The target is UPF0145 protein J4G00_10665 from an Actinomycetes bacterium.

Target sequence: MLLSTTSEVPGHTITAYKGMVISQVTAGRHLGKDVLAGVRDVFGGRSKSLEKDLEAARQQALSELAAKAQQIGANAVVGIRLDMENVAGSMLLFVGQGTAVTATRG

Starting nanobody binder, numbered sequentially along the chain: QVQLVESGGGSVQAGGSLRLSCAASGSPFILIFMGWYRQAPGKQRELVAAILNNGQIIYADFVKGRFTISRDNAKNTVYLQMNSLKPEDTAVYYCKALVIGLLPPNSRKSYWGQGTQVTVSS

Folding the sequences together gives this model.
């Protein structure tokens, strides 16, 4: 599964458009507070647990986009956007979207 | 463009019930979440309840089982059943929707309703 933030798949030609795919991943209450507060001054660096949790949510959102695209017969997703929405002060929502396509090398 | 139409607010005595509705309509869209927020005078707007596209439901801690959010996907409408109302529930209640448009460029946008007053007398 090829993933692209542009409308193209480098080195490939799009042969069919399969449809829009969307993913949603919620991150727990502590992530919202830690993201807003920042912790660099307290430890002389960043909290590794917070960074790991945010990266996991982002990767899960991408993985879900790819899985949904595969279910409808695509081999690539183009025009990918990932955005974070604050649902409440204690919860973040990652929203991924893109267009599922078939693409062939050339 | 998406429009949110709220209804069901009003005045009740403590211990009473109200049911709020919010319908989303307009240009073709996918609904990512819909939910209810409230704002009492002099306070910041706070989440009451929300329901996500994937069916996940979120309640604020102060709800404590008194309110129930539900959704009719065919109508793009969410409901908030509010039971055992207390004077501290007095506020303007706002509907919020996060959507992705189905027309290019498929923009993600949030919309707010105009608000409906809920007043709970002791």
């Amino acid at each position: 599964m090829l993933l692209s933030t542009t409308s193209e798949v480098p080195g490939h030609t799009i042969t069919a458009y399969k449809g829009m795919v969307i993913s949603q991943v919620t991150a727990g209450r502590h992530l919202g507070k830690d993201v807003l507060a920042g912790v660099r001054d307290v430890f002389g660096g960043r909290s590794k647990s917070l960074e790991k949790d945010l990266e996991a949510a982002r990767q899960q959102a991408l993985s879900e986009l790819a899985a949904k695209a595969q279910q409808i017969g695509a081999n690539a997703v183009v025009g990918i956007r990932l955005d974070m929405e604050n649902v409440a002060g204690s919860m973040l929502l990652f929203v991924g979207q893109g267009t599922a396509v078939t693409a062939t090398r050339g | 463009q998406v429009q949110l139409v709220e209804s069901g607010g009003g005045s009740v005595q403590a211990g009473g019930s109200l049911r709020l509705s919010c319908a989303a309509s307009g240009s073709p869209f996918i609904l990512i979440f819909m939910g209810w927020y409230r704002q009492a005078p002099g306070k910041q707007r706070e989440l009451v309840a929300a329901i996500l596209n994937n069916g996940q439901i979120i309640y604020a801690d102060f709800v404590k089982g008194r309110f129930t959010i539900s959704r009719d996907n065919a109508k793009n409408t969410v409901y908030l059943q509010m039971n055992s109302l207390k004077p501290e529930d007095t506020a303007v209640y706002y509907c919020k929707a996060l959507v992705i448009g189905l027309l290019p460029p498929n923009s993600r946008k949030s919309y707010w309703g105009q608000g409906t007053q809920v007043t709970v007398s002791s």

All structures and binding outcomes here come from computation, and none has been measured.

## Candidate 1: CDR3

What happens when the starting binder receives I100G and N106S?

Result: The pair is predicted to be severely damaging, and the starting design remains the incumbent. Binder Ile100 normally rests against target Met20, Ile22 and Gln97, while Asn106 touches Met20 and hydrogen-bonds to Gln97 through its own backbone. The candidate cannot be placed reliably on the target. Glycine removes a hydrophobic side chain and may loosen the loop, but either change could be responsible.

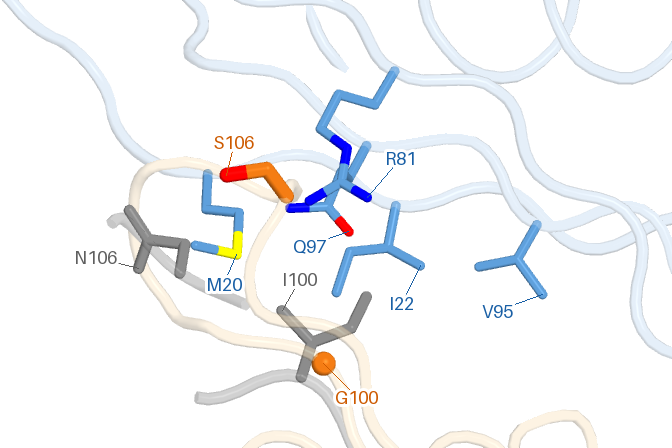
I100G and N106S are laid onto the earlier pose near target Met20, Ile22 and Gln97, with old side chains gray, new ones orange and target residues blue. Throughout, dashed lines are the polar contacts of just the one model drawn; the discussion ignores those that don't recur across predictions.

## Candidate 2: Position 98

Does it matter if a CDR3 side chain branches closer to the backbone, as in L98I?

Result: The modelled interface improves, and this becomes the incumbent. Both isomers lie against target Glu85. Elsewhere, binder Phe33 gains target Leu93, and Gln56 and Ser110 gain hydrogen bonds, although Ile100 and Asn106 lose target Met20. Isoleucine may help by subtly reseating the binder.

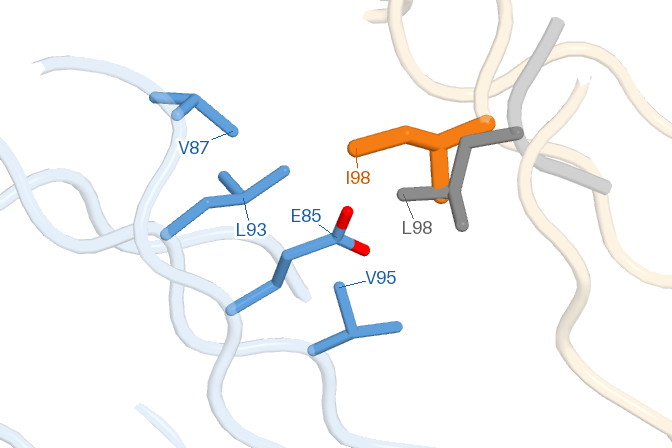
L98I is shown with target Glu85, Val87, Leu93 and Val95.

## Candidate 3: Positions 53 and 108

What follows from N53R in CDR2 together with R108L in CDR3?

Result: This is a better predicted binder, and both changes are kept. Leu108 gives up arginine's salt bridges to target Asp83 and Glu85 but still sits against Asp83 and Val95. Arg53, like the asparagine before it, only grazes the target. Binder Ile30 and Ile100 pick up target Met20. Those salt bridges appear dispensable, though neither change can claim the gain alone.

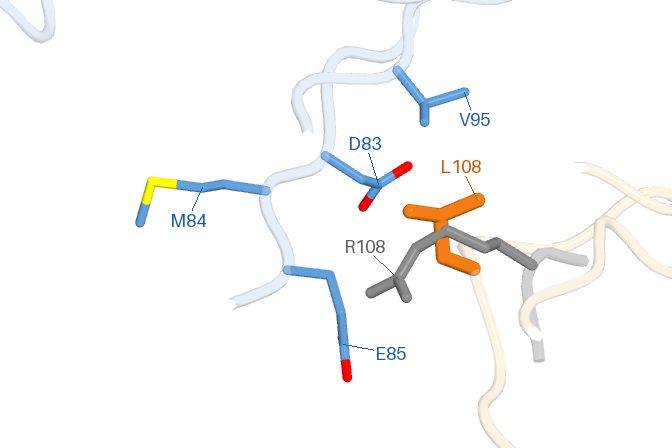
R108L is shown with target Asp83, Glu85 and Val95.

## Candidate 4: Position 100

How does an unbranched hydrophobic side chain fare in I100M?

Result: The predicted effect is negative, so Ile100 stays. Methionine reaches the same target residues, Met20, Ile22 and Gln97. However, binder Ile30 loses target Met20, and Lys96 loses its salt bridge to target Glu85. The more rigid isoleucine may hold the surrounding contacts in place better.

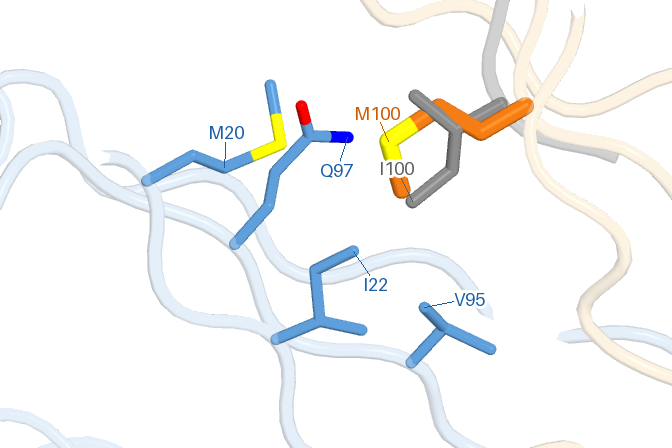
I100M is shown with target Met20, Ile22 and Gln97.

## Candidate 5: Position 58

What does the isomer swap I58L do in CDR2?

Result: It is predicted to be tolerated, and the incumbent stands. Binder Ile58 touches target Leu36 and Met91, whereas leucine keeps only Met91. The Leu36 contact therefore seems to contribute little.

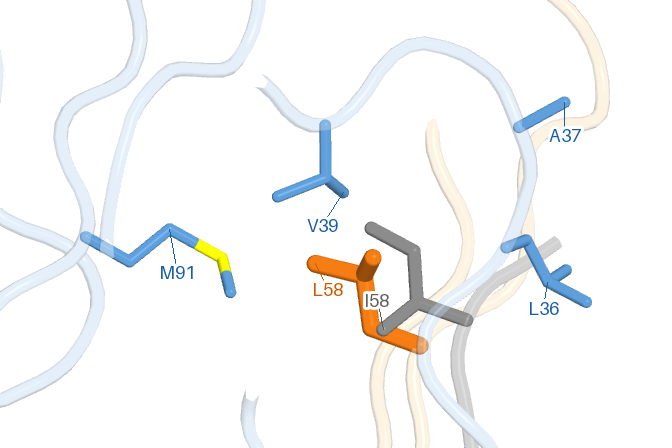
I58L is shown with target Leu36 and Met91.

## Candidate 6: Positions 58 and 108

What if both sites become aromatic, through I58Y and L108F?

Result: The candidate is about level by the score, and neither change is kept. Tyr58 retains target Met91, drops Leu36 and hydrogen-bonds to Thr26, while Phe108 adds Glu85 to its contacts with Asp83 and Val95. Meanwhile, binder Gln56 loses its own bond to Thr26, and Leu52 leaves target Gln24. The gains and losses may cancel.

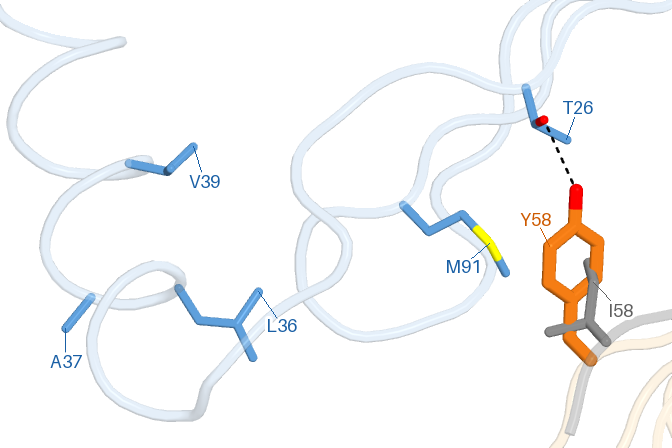
I58Y is shown with target Thr26, Leu36 and Met91.

## Candidate 7: Position 96

What is the effect of K96N, which puts a short, neutral amide in CDR3?

Result: The modelled interface deteriorates sharply, and Lys96 stays. Lysine forms a salt bridge with target Glu85, while asparagine finds no lasting partner. Binder Tyr37 also shifts its hydrogen bond from the backbone of target Val87 to that of Ala88, and Gln56 loses target Thr26. The salt bridge may help hold the binder in position.

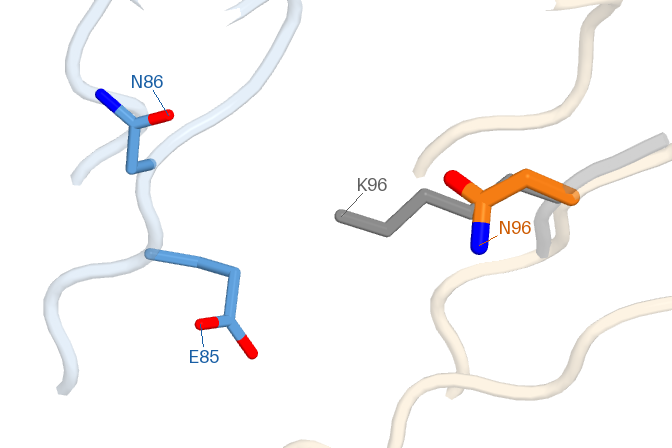
K96N is shown with target Glu85 and Asn86.

## Candidate 8: Histidine at 96

And what about an imidazole ring at that site, K96H?

Result: This is a poorer predicted binder than the incumbent and is set aside. Histidine, shorter than lysine and mostly uncharged at neutral pH, also makes no stable contact. A new bond from binder Arg53's backbone to target Gln24 does not compensate. Both replacements suggest that target Glu85 favors a long, positive partner here.

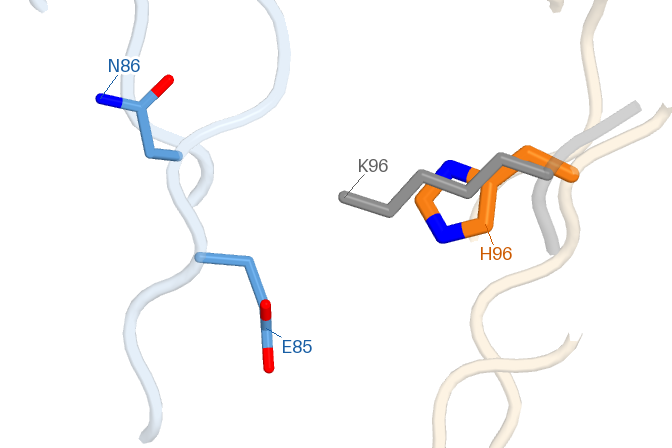
K96H is shown with target Glu85 and Asn86.

## Candidate 9: Positions 52 and 98

How does the binder respond to L52M in CDR2 with I98P in CDR3?

Result: The pair is inferior by the score and is dropped. Met52 trades target Gln24 for Val87, while Pro98 still touches Glu85. Binder Asn54 and Gln56 lose their hydrogen bonds to target Gln24 and Thr26, although Phe33 and Lys96 gain contacts. A displaced CDR2 could explain the decline, but so could proline's constraint on CDR3.

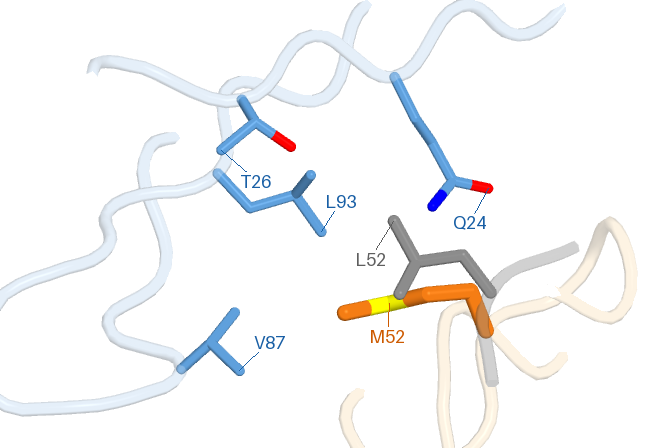
L52M is shown with target Gln24, Thr26, Val87 and Leu93.

## Candidate 10: Position 52

What does L52I do on its own?

Result: The change is predicted to be advantageous and joins the incumbent. Isoleucine lies against target Gln24 as leucine does, and nearby binder Asn54 gains a hydrogen bond to the Gln24 backbone. Branching near the main chain may steady CDR2 against this target strand.

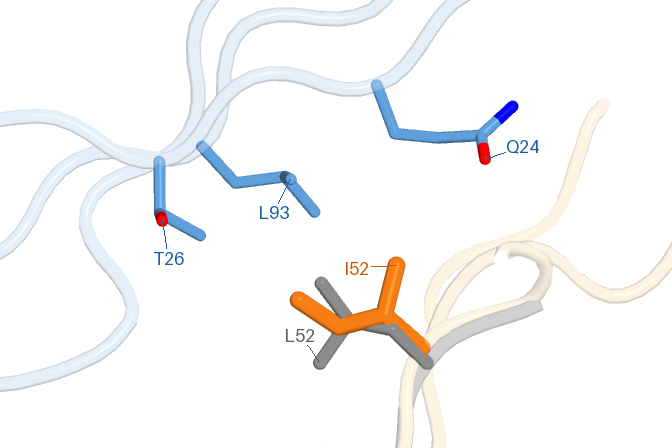
L52I is shown with target Gln24, Thr26 and Leu93.

## Candidate 11: Positions 32 and 106

What comes of shrinking two side chains, with I32A in CDR1 and N106S in CDR3?

Result: The predicted effect is strongly negative, and the incumbent holds. Ala32 only brushes target Val95, which isoleucine covers. Ser106 hydrogen-bonds to target Gln97 and, through its backbone, to Arg81, but lacks asparagine's packing against Gln97. Lost hydrophobic contact is a plausible cause. Yet N106S also appears in Candidate 1, so it could contribute to both declines.

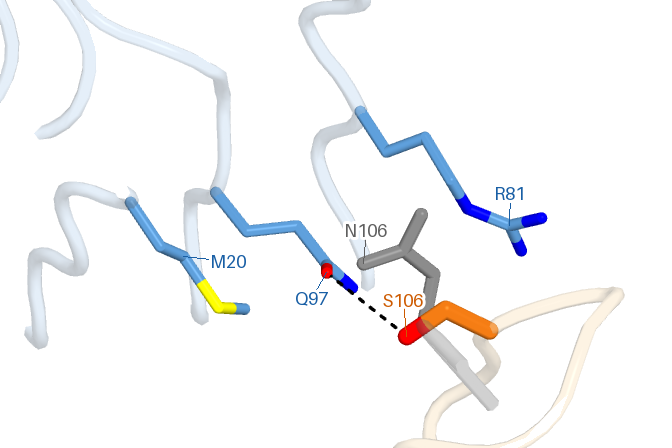
N106S is shown with target Met20, Arg81 and Gln97.

## Candidate 12: Positions 30 and 52

Where do I30W in CDR1 and I52M in CDR2 take the design?

Result: They give a much poorer predicted binder, and neither is kept. Trp30 touches target Met20 and Ile22, just as isoleucine does. Met52 moves from target Gln24 to Thr26, and binder Asn54 loses its bond to the Gln24 backbone, though the backbones of Ile32 and Arg53 gain bonds to Gln24. Methionine again strays from Gln24, but tryptophan's bulk may also be at fault.

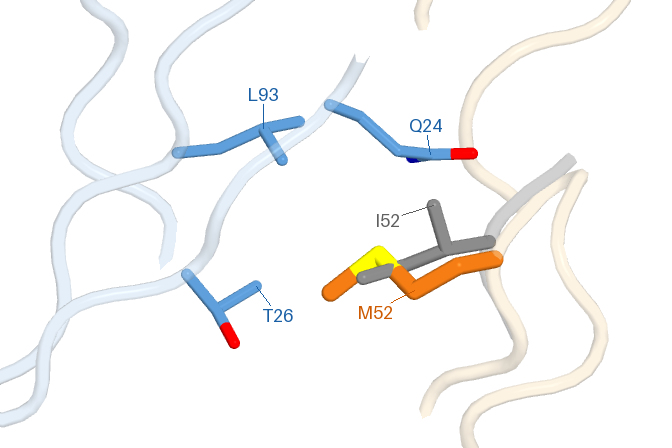
I52M is shown with target Gln24, Thr26 and Leu93.

## Candidate 13: Position 59

What happens when Y59L removes an aromatic ring from CDR2?

Result: The modelled interface is essentially unchanged in quality, so Tyr59 stays. Tyrosine has no consistent target contact. Leu59 forms a main-chain hydrogen bond with the backbone of target Ala37, while binder Asn54 loses its bond to the backbone of target Gln24, possibly an even trade.

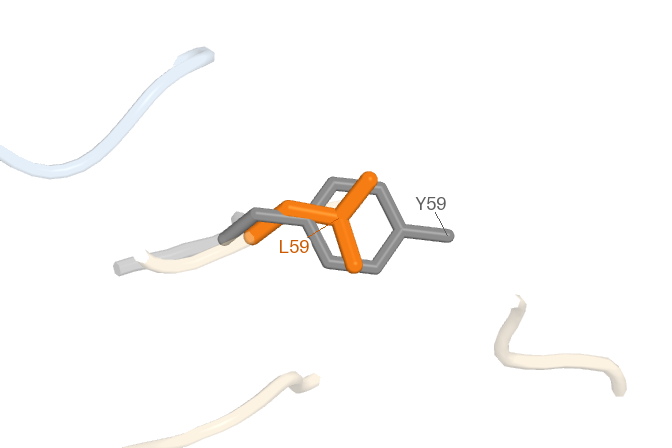
Y59L is shown, with no target residue near enough to draw.

## Candidate 14: Phenylalanine at 59

And if only the hydroxyl goes, in Y59F?

Result: The predicted effect is neutral, and the incumbent remains. Neither ring engages the target, so the hydroxyl has no evident role in the interface. Binder Arg53 gains contact with target Ile22 without apparent benefit.

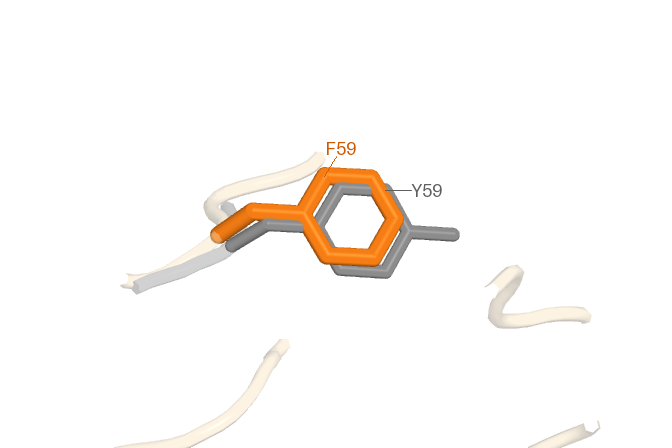
Y59F is shown, with no target residue near enough to draw.

## Candidate 15: Positions 52 and 53

How do two conservative changes, I52L and R53K, compare with the incumbent?

Result: The modelled interface deteriorates, and both are discarded. Leu52 only skims target Gln24, Thr26 and Leu93, and binder Asn54 loses its bond to the Gln24 backbone. Lys53 grazes target Ile22 and Gln24, without arginine's close approach to the like-charged target Lys68. The decline fits the earlier preference for Ile52, although lysine's share is unknown.

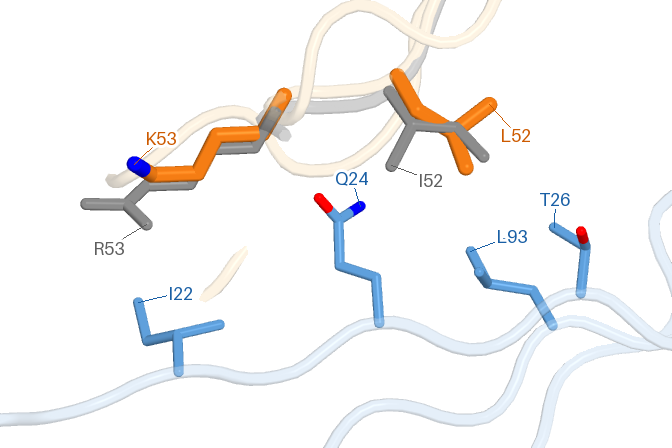
I52L and R53K are shown with target Ile22, Gln24, Thr26 and Leu93.

## Candidate 16: Asparagine at 59

What does a small polar side chain bring in Y59N?

Result: It is predicted to be tolerated, with no gain, and is not adopted. Like leucine, Asn59 bonds backbone to backbone with target Ala37, while binder Asn54 loses its bond to the backbone of target Gln24. Aromatic, aliphatic and polar residues all fare alike here, suggesting that this side chain matters little.

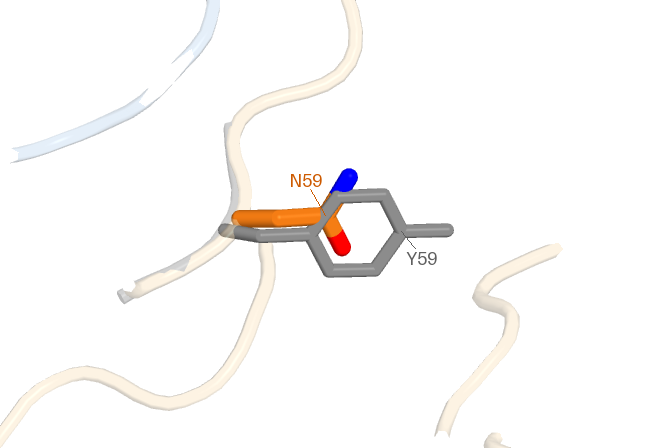
Y59N is shown, with no target residue near enough to draw.

## Candidate 17: Positions 105 and 109

What do P105D and K109R do at CDR3 sites that have no regular target contact?

Result: The candidate is superior by the score and becomes the incumbent. Asp105 hydrogen-bonds through its backbone to target Arg81, while Arg109 remains unengaged. Binder Asn106 adds a hydrogen bond to target Gln97, and Arg53 settles against target Ile22. Removing proline may let the loop adjust, though the two changes are not tested separately.

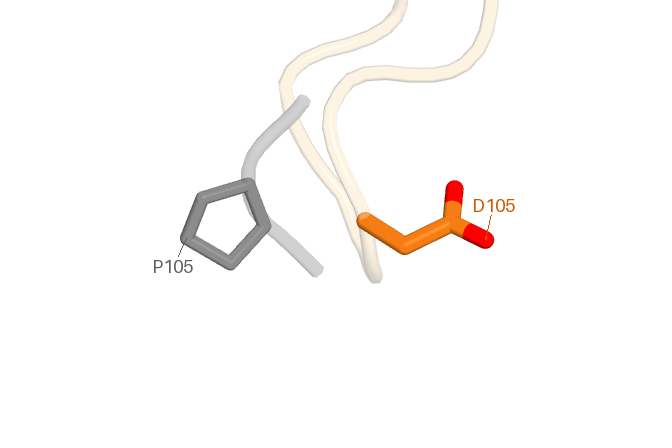
P105D is shown, with no target residue near enough to draw.

## Candidate 18: Positions 52 and 110

What is the outcome of I52F in CDR2 with S110T in CDR3?

Result: The pair is predicted to be damaging and is not kept. Phe52 adds target Thr26 to isoleucine's contacts with Gln24 and Leu93, and Thr110 hydrogen-bonds to target Glu85, which serine hardly reaches. However, binder Phe33 loses Leu93, and Asn54 loses its bond to the Gln24 backbone. The ring may crowd its neighbours, although threonine cannot be excluded as the cause.

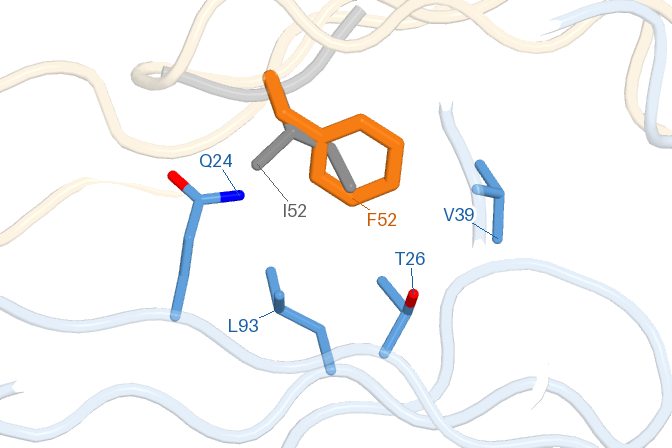
I52F is shown with target Gln24, Thr26, Val39 and Leu93.

## Candidate 19: Position 33

What happens when F33E places a carboxylate in CDR1?

Result: The predicted effect is strongly negative, so Phe33 stays. Its ring covers target Val87 and Leu93, which glutamate scarcely contacts, and binder Tyr37 again slips from the backbone of target Val87 to Ala88. The likely cost is losing nonpolar packing while putting a charge beside a hydrophobic patch.

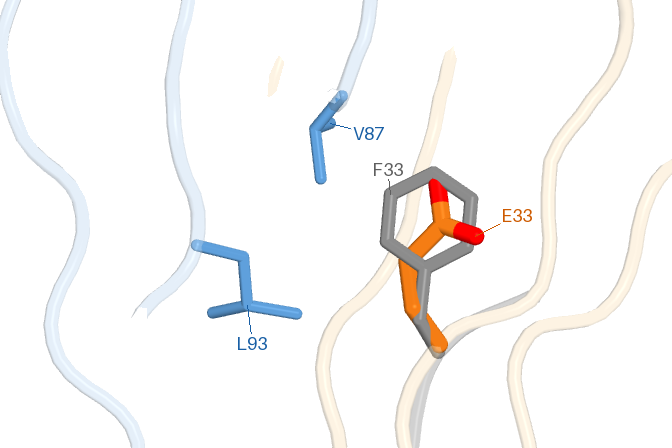
F33E is shown with target Val87 and Leu93.

## The resulting design

The best design is Candidate 17, which carries L52I, N53R, L98I, P105D, R108L and K109R. It is a far better predicted binder than the start, and its interface is modelled with confidence.

Final sequence: QVQLVESGGGSVQAGGSLRLSCAASGSPFILIFMGWYRQAPGKQRELVAAIIRNGQIIYADFVKGRFTISRDNAKNTVYLQMNSLKPEDTAVYYCKAIVIGLLPDNSLRSYWGQGTQVTVSS

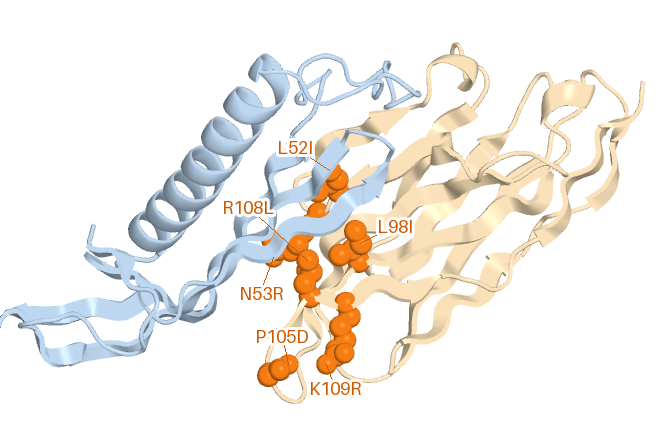
The final complex has the target in pale blue, the binder in pale orange and side chains that differ from the start as orange spheres.

## What the predictions favor

The predictions favor a binder that covers the nonpolar side chains on the target's strands. Binder Phe33 lies over target Val87 and Leu93, Ile30 and Ile100 over Met20 and Ile22, and Ile32 and Leu108 over Val95. Isoleucine beats leucine at binder positions 52 and 98, and methionine at 100, which points to compact side chains branched near the backbone.

Among polar contacts, the clearest need is binder Lys96, whose long, positive side chain pairs with target Glu85. The best design also has hydrogen bonds from binder Tyr37 to the backbone of target Val87, Asn54 to Gln24, Gln56 to Thr26, Asp105 to Arg81, and Asn106 to Gln97. Binder position 59 accepts varied side chains, and 58 allows leucine.

The predictions argue against a negative charge at binder position 33, a shorter, neutral residue at 96, and methionine at 100. Shrinking 32, 100 or 106, enlarging 30, and putting methionine or phenylalanine at 52 also look risky, though those changes are seen only in pairs.